A nanobody against a Herbaspirillum DUF3892 protein

The target is a DUF3892 domain-containing protein from Herbaspirillum. The site lies mostly on strands, with contributions from loops, and mixes hydrophobic, polar and charged side chains.

Target sequence: MPIIRVITAVNYNKQGNVQYVRWGLANTDTNRWMAAPSESHVIHVLEALKYGEEVWTVFADGDKIVPGPRVQAVKLRPGLKTIALQHPEGEEPAHTLERMAVF

Starting nanobody: QVQLVETGGGLVQAGGSLRLSCAASGSTFSAYNMGWFRQAPGKEREFVATINALNGRTYYADSVKGRFTISRDNGKNMVYLQMHSLKPEDTAIYYCAAKEMPLDYDAPGDEYWGQGTQVTVSS

Numbering runs sequentially along each chain, not by an antibody scheme. All structures and binding outcomes here are computed, and none has been measured.

The first mutant has proline in place of Leu54, a CDR2 residue resting against the target's Ile4. We'd expect weaker binding than with the starting design, which remains the running best. No reliable complex emerges; proline may sacrifice hydrophobic contact or distort the loop.

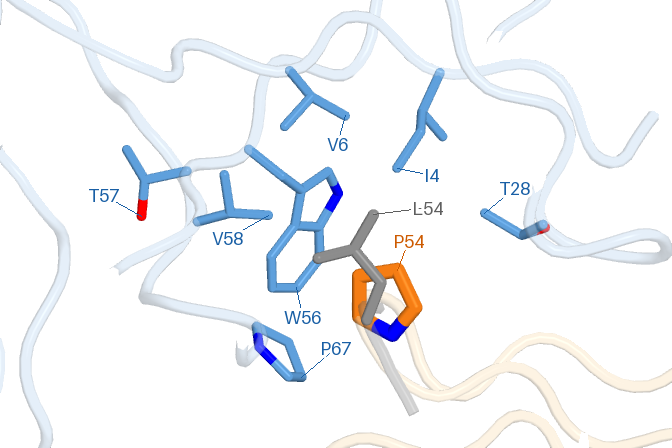
Proline (orange) in place of Leu54 (gray), with target residues including Ile4, Trp56 and Pro67 in blue. The close-ups each come from a single predicted structure, whose polar contacts are dashed; only those that persist from model to model count as bonds in the text.

Next comes aspartate in place of Asn33, which hydrogen-bonds from CDR1 to the target's Asn31. Predicted engagement improves, and this becomes the running best. The bond persists, and the binder's Thr28 gains one to the target's Asp61. A carboxylate may be the better acceptor for the target's amide.

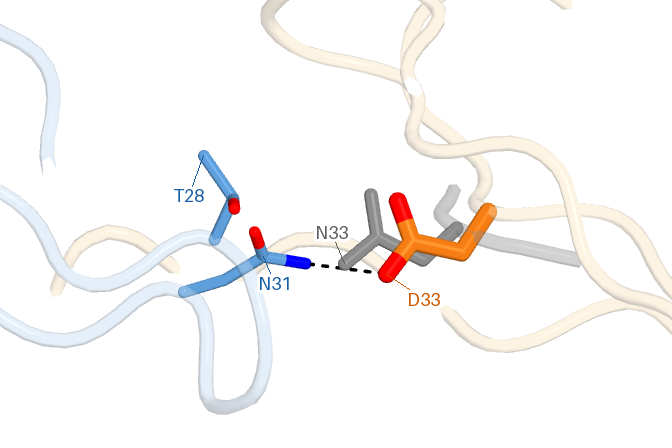
Aspartate in place of Asn33, with target Thr28 and Asn31.

Serine in place of Asp106 alters a CDR3 residue that grazes the target's Arg32. The modelled complex is much looser than the running best's. Serine finds no steady partner, and the bond to target Asp61 disappears. The aspartate probably offers a useful attraction to the arginine despite little direct contact.

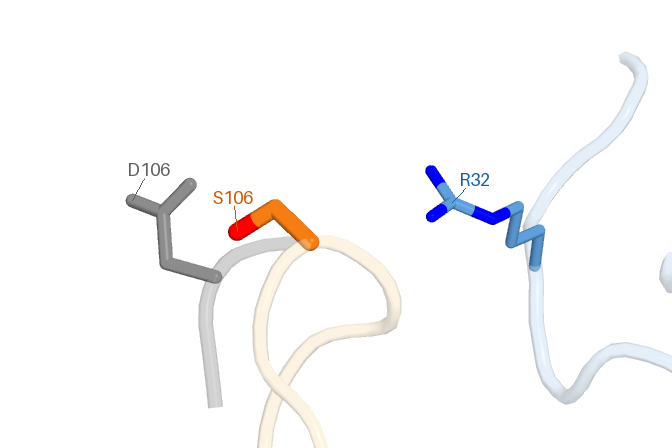
Serine in place of Asp106, with target Arg32.

Now CDR3 takes phenylalanine in place of Met101, threonine in place of Pro102 and proline in place of Tyr105. On the target, the methionine lies against Asn31 and Pro67, the original proline brushes Asn31, and the tyrosine's backbone hydrogen-bonds to Arg32. Recognition is predicted to be better, and all three are carried forward.

Positions 101 and 102 keep their partners, and Pro105 rests on target Arg32. Binder Leu54 reaches target Trp56 and binder Arg57 forms a salt bridge with target Asp29, although hydrogen bonds to target Asp61 and Trp33 go. An aromatic ring and a relocated proline may fit this surface better, but no single replacement can be credited.

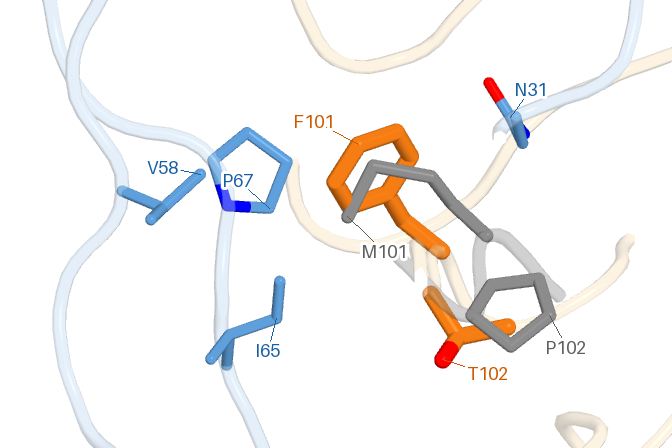
Phenylalanine and threonine in place of Met101 and Pro102, with target Asn31, Ile65 and Pro67.

In CDR1, proline in place of Ala31 comes with glycine in place of Asp33. The alanine skims target Val66 and Pro67, while the aspartate bonds to target Asn31. The pair is predicted to destabilize the complex greatly. Proline makes fuller contact, but glycine holds nothing and binder Arg57 loses its salt bridge. The polar losses plausibly outweigh the added packing.

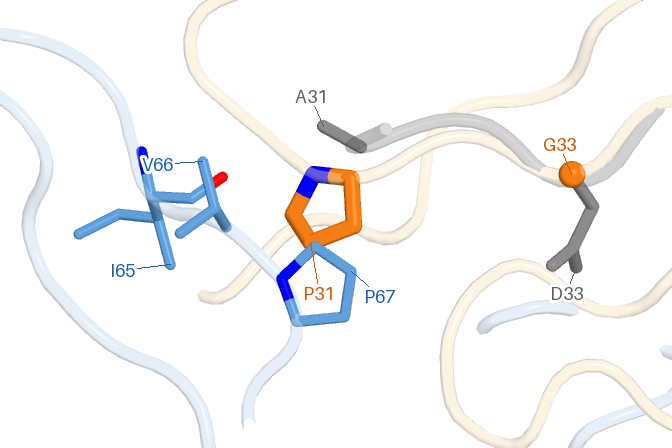
Proline and glycine in place of Ala31 and Asp33, with target Ile65, Val66 and Pro67 and the old binder overlaid on the new pose.

Another mutant puts tryptophan in place of both Leu54 and Thr102. The leucine sits against target Ile4, Trp56 and Pro67, and the threonine just reaches target Asn31. The computed verdict is a large loss of binding. The binder cannot be placed with confidence, so crowding by the big rings is only a guess.

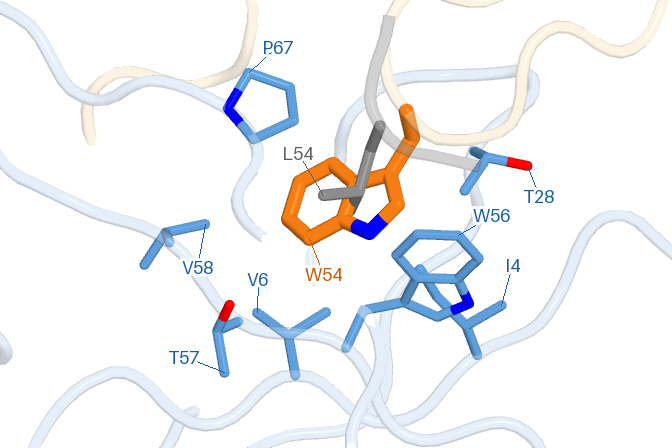
Tryptophan in place of Leu54, with target Ile4, Trp56 and Pro67.

From those same contacts, we turn to isoleucine in place of Leu54 and valine in place of Thr102. We'd expect much weaker binding than the running best's. Both keep their partners, and binder Phe101 even adds target Val58 and Ile65, so the contacts don't explain the loss.

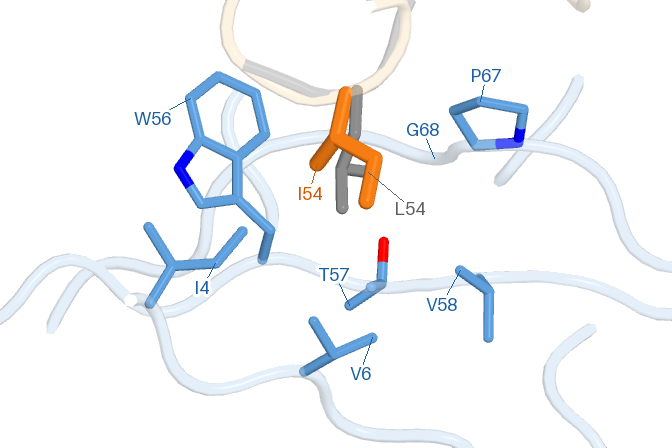
Isoleucine in place of Leu54, with target Ile4, Trp56 and Pro67.

Glutamate in place of Asp33 and glycine in place of Leu103 alter the hydrogen-bond partner of target Asn31 and a CDR3 side chain lying across target Asn31, Trp33 and Ile65. Predicted engagement is reduced. The binder shifts, trading several contacts; glutamate touches the asparagine without bonding, and glycine hardly reaches the two hydrophobic residues. Either loss could be responsible.

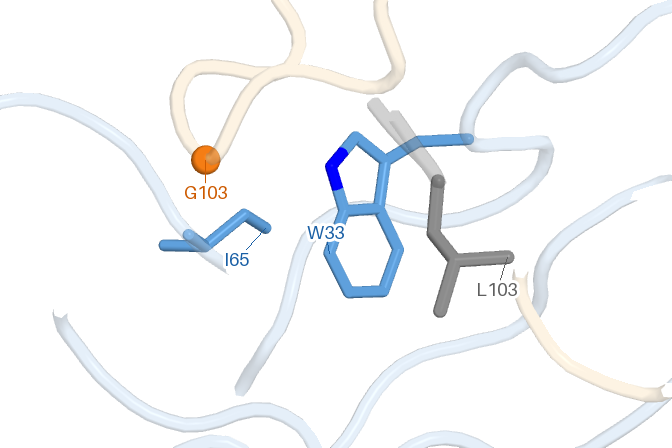
Glycine in place of Leu103, with target Trp33 and Ile65 and the old binder overlaid on the new pose.

The next mutant has asparagine in place of Ala31, isoleucine in place of Asn52 and glycine in place of Asn55. The alanine borders target Val66 and Pro67. In CDR2, Asn52 hydrogen-bonds to the target's Thr28 backbone and Asn31, while Asn55 bonds to target Glu54 and leans on Trp56. The modelled complex is far looser. The new asparagine meets Val66, but the CDR2 replacements keep only glancing contacts and binder Arg57 loses its salt bridge. Gains elsewhere apparently cannot compensate.

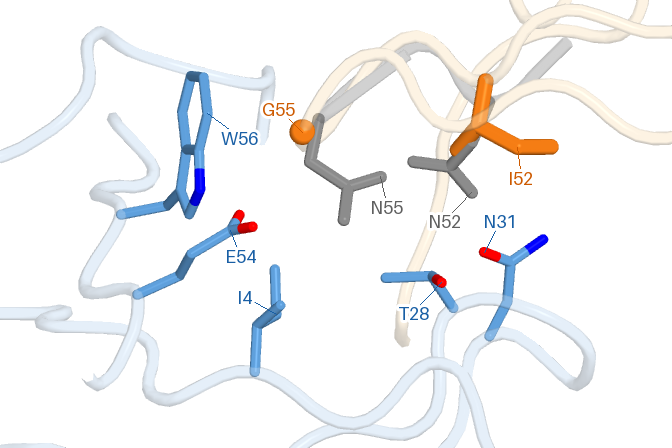
Isoleucine and glycine in place of Asn52 and Asn55, with target Thr28, Asn31, Glu54 and Trp56.

Tyrosine in place of both Ala53 and Thr102 comes with serine in place of Leu103. The first two lightly touch target Pro67 and Asn31 respectively, and the leucine covers target Asn31, Trp33 and Ile65. Predicted recognition is much poorer. There is no dependable pose, though added bulk and lost hydrophobic surface are both plausible causes.

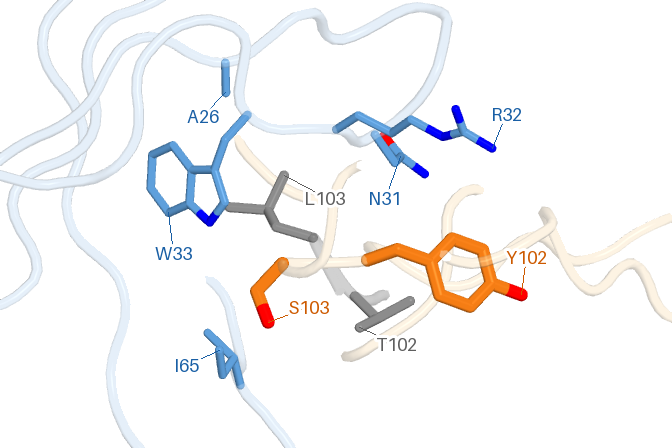
Tyrosine and serine in place of Thr102 and Leu103, with target Asn31, Trp33 and Ile65.

CDR2 then takes histidine in place of Asn55 and leucine in place of Arg57. The asparagine engages target Glu54 and Trp56; the arginine touches target Pro2 and pairs with Asp29. This is predicted to destabilize the complex greatly. Histidine contacts target Ile4 and Trp56 and bonds to Thr28, while leucine keeps only Pro2. Losing the salt bridge and the hydrogen bonds to target Glu54 and, from binder Asn52, to Asn31 may account for it.

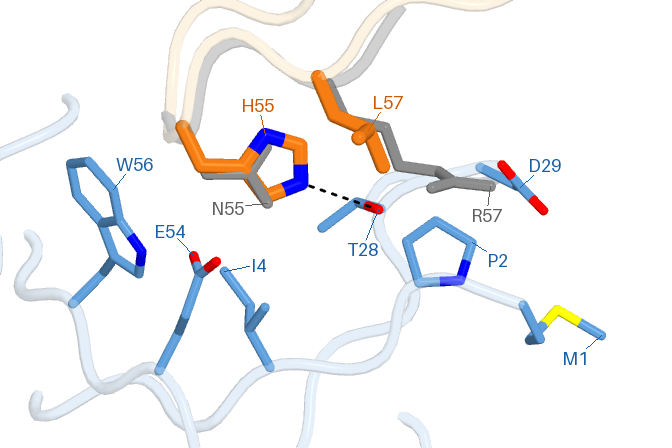
Histidine and leucine in place of Asn55 and Arg57, with target Pro2, Thr28, Asp29, Glu54 and Trp56.

Alanine in place of both Ser30 and Asn55 changes a CDR1 residue grazing target Pro67 and that same partner of target Glu54 and Trp56. The computed verdict is a gain, making this the running best. Ala55 gives up the hydrogen bond but stays against Trp56, and Ala30 remains peripheral. Binder Ala31, Ala53 and Leu54 settle onto target Val66, Pro67 and Val6 respectively, while some contacts lapse, including the leucine's with Trp56. Smaller side chains may let the loops seat more closely, though their contributions cannot be separated.

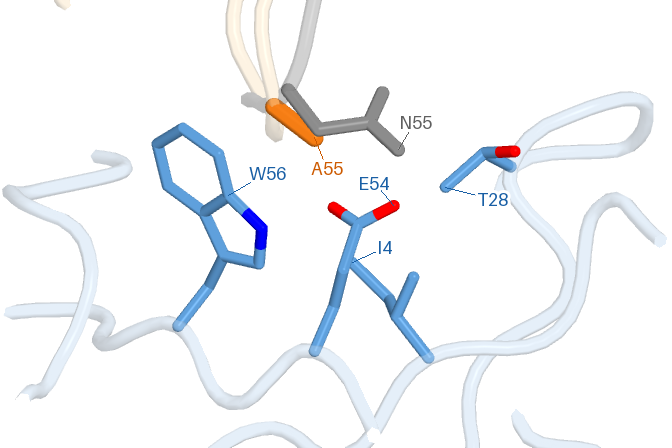
Alanine in place of Asn55, with target Glu54 and Trp56.

Glutamine in place of Ala31 accompanies serine in place of Phe101. The alanine now rests on target Val66, and the ring on target Asn31, Ile65 and Pro67. We'd expect far weaker binding. No trustworthy arrangement is found; removing the ring probably strips hydrophobic contact, and glutamine may be too large.

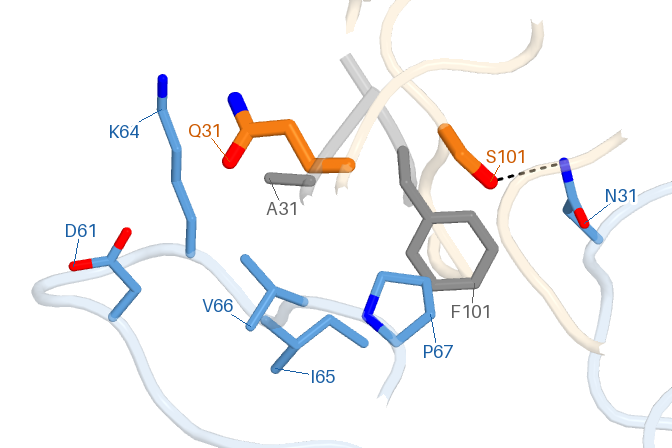
Glutamine and serine in place of Ala31 and Phe101, with target Asn31, Ile65, Val66 and Pro67.

Aspartate in place of Lys99 reverses a CDR3 charge that has no regular partner on the target. Predicted engagement is reduced. Aspartate has no partner either, so contacts offer no explanation; loop shape or longer-range electrostatics might.

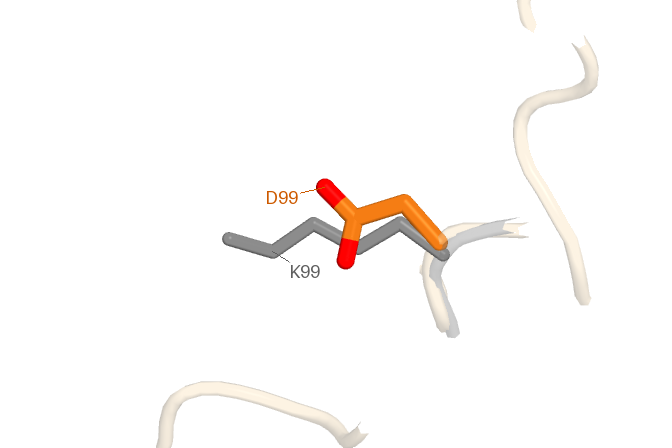
Aspartate in place of Lys99, with no target residue near enough to draw.

Lysine in place of Arg57 changes a residue that now lies against target Thr28 and forms a salt bridge with Glu54. The modelled complex is looser. Lysine keeps both interactions, leaving the cause unclear, though arginine's broad, flat guanidinium group may make them better.

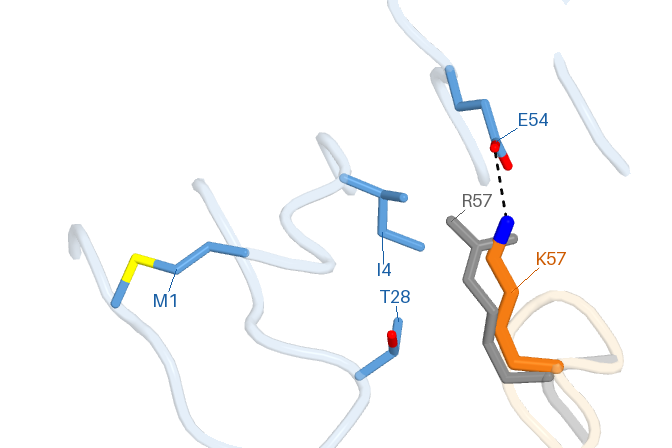
Lysine in place of Arg57, with target Thr28 and Glu54.

Serine in place of Ala31 and aspartate in place of Ala55 alter the methyl groups against target Val66 and Trp56 respectively. Recognition is predicted to be poorer. Serine makes only light contact. Aspartate keeps Trp56 and bonds to target Thr28 but sits near Glu54, and neighbouring binder residues lose contacts with target Val6 and Pro67. Charge repulsion and looser seating may both contribute.

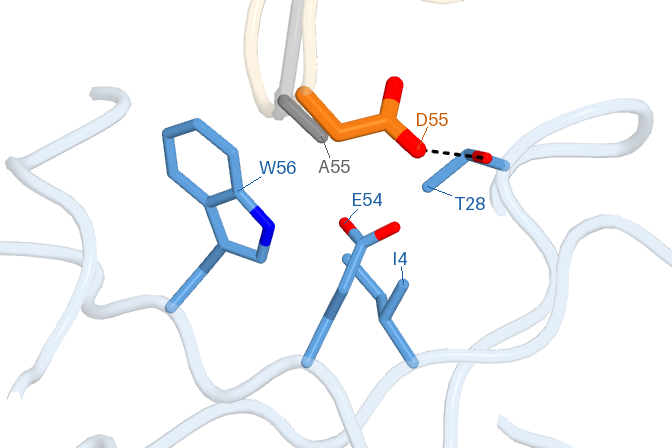
Aspartate in place of Ala55, with target Thr28, Glu54 and Trp56.

Glutamate in place of both Leu54 and Leu103 comes with valine in place of Pro105. On the target, the first leucine covers Ile4, Val6, Thr28 and Pro67, the second Asn31, Arg32, Trp33 and Ile65, and the proline Arg32. The predicted outcome is severe destabilization. No convincing pose remains, probably because charges suit these largely hydrophobic patches poorly.

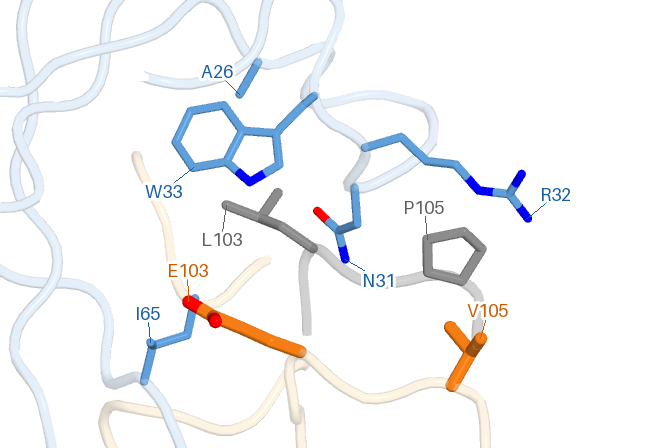
Glutamate and valine in place of Leu103 and Pro105, overlaid on the earlier pose with target Arg32, Trp33 and Ile65.

Threonine in place of Arg57 joins tyrosine in place of both Phe101 and Leu103. The arginine pairs with target Glu54, and the other two share target Asn31 and Ile65. The computed verdict is a large loss. With the binder's position uncertain, the missing charge and the bulkier, more polar side chains are all suspects.

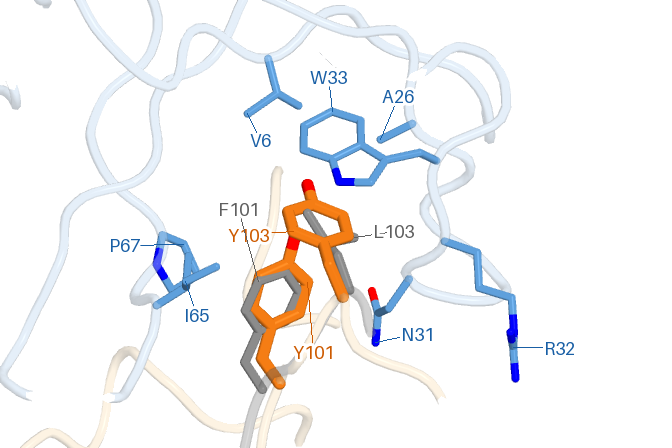
Tyrosine in place of Phe101 and Leu103, with target Asn31, Trp33, Ile65 and Pro67.

Leucine in place of Asp33, serine in place of Leu54 and glutamate in place of Arg57 alter the partners of the target's Asn31, Ile4 patch and Glu54 respectively. We'd expect much weaker binding. No reliable complex is modelled, perhaps because each replacement opposes the chemistry of the original contact.

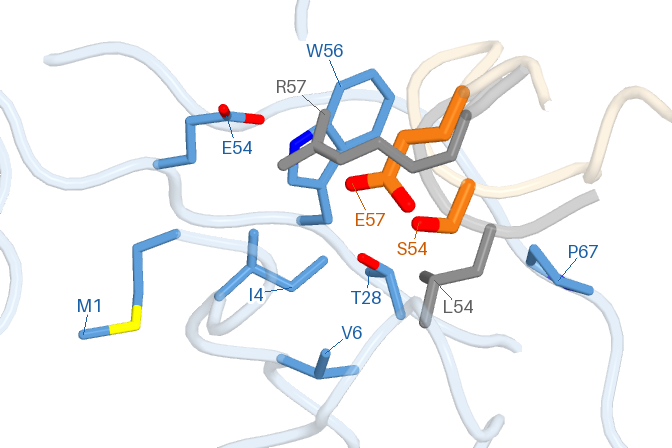
Serine and glutamate in place of Leu54 and Arg57, overlaid on the earlier pose with target Ile4, Val6, Glu54 and Pro67.

The best design overall carries Ala30, Asp33, Ala55, Phe101, Thr102 and Pro105. It is predicted to bind far better than the start, with a confidently modelled interface.

Final sequence: QVQLVETGGGLVQAGGSLRLSCAASGSTFAAYDMGWFRQAPGKEREFVATINALAGRTYYADSVKGRFTISRDNGKNMVYLQMHSLKPEDTAIYYCAAKEFTLDPDAPGDEYWGQGTQVTVSS

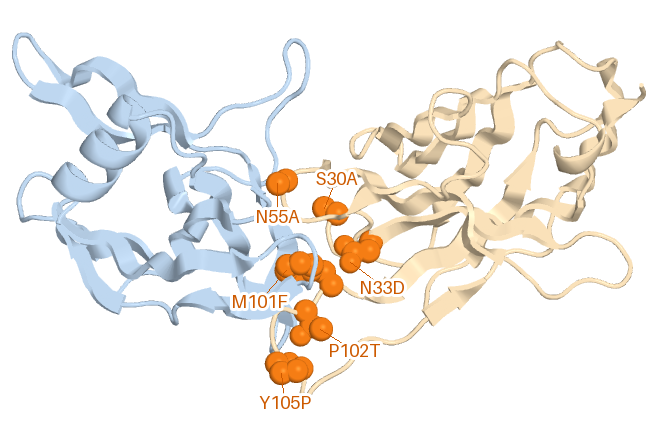
The final complex, with the target pale blue, the binder pale orange and side chains that differ from the start as orange spheres.

The predictions favor a hydrophobic centre: binder Leu54 against target Ile4, Val6 and Pro67, Phe101 against target Ile65 and Pro67, and Leu103 against target Trp33 and Ile65. Small alanines at binder positions 31, 53 and 55 fit around it, and Pro105 rests on target Arg32. Among polar contacts, they favor aspartate at 33 for target Asn31 and arginine over lysine at 57 for target Glu54. Binder Asn52 and Tyr59 hydrogen-bond to the target's Thr28 backbone, and binder Glu100 pairs with target Lys64. The binder's Lys99 and Asp106 seem worth keeping despite little direct contact.

The predictions disfavor proline at binder position 54 and, on the weaker evidence of combined replacements, other departures from leucine at 54 or 103, polar groups at 101, bulky residues at 102, and acids at 55 or 57 beside the target's Glu54.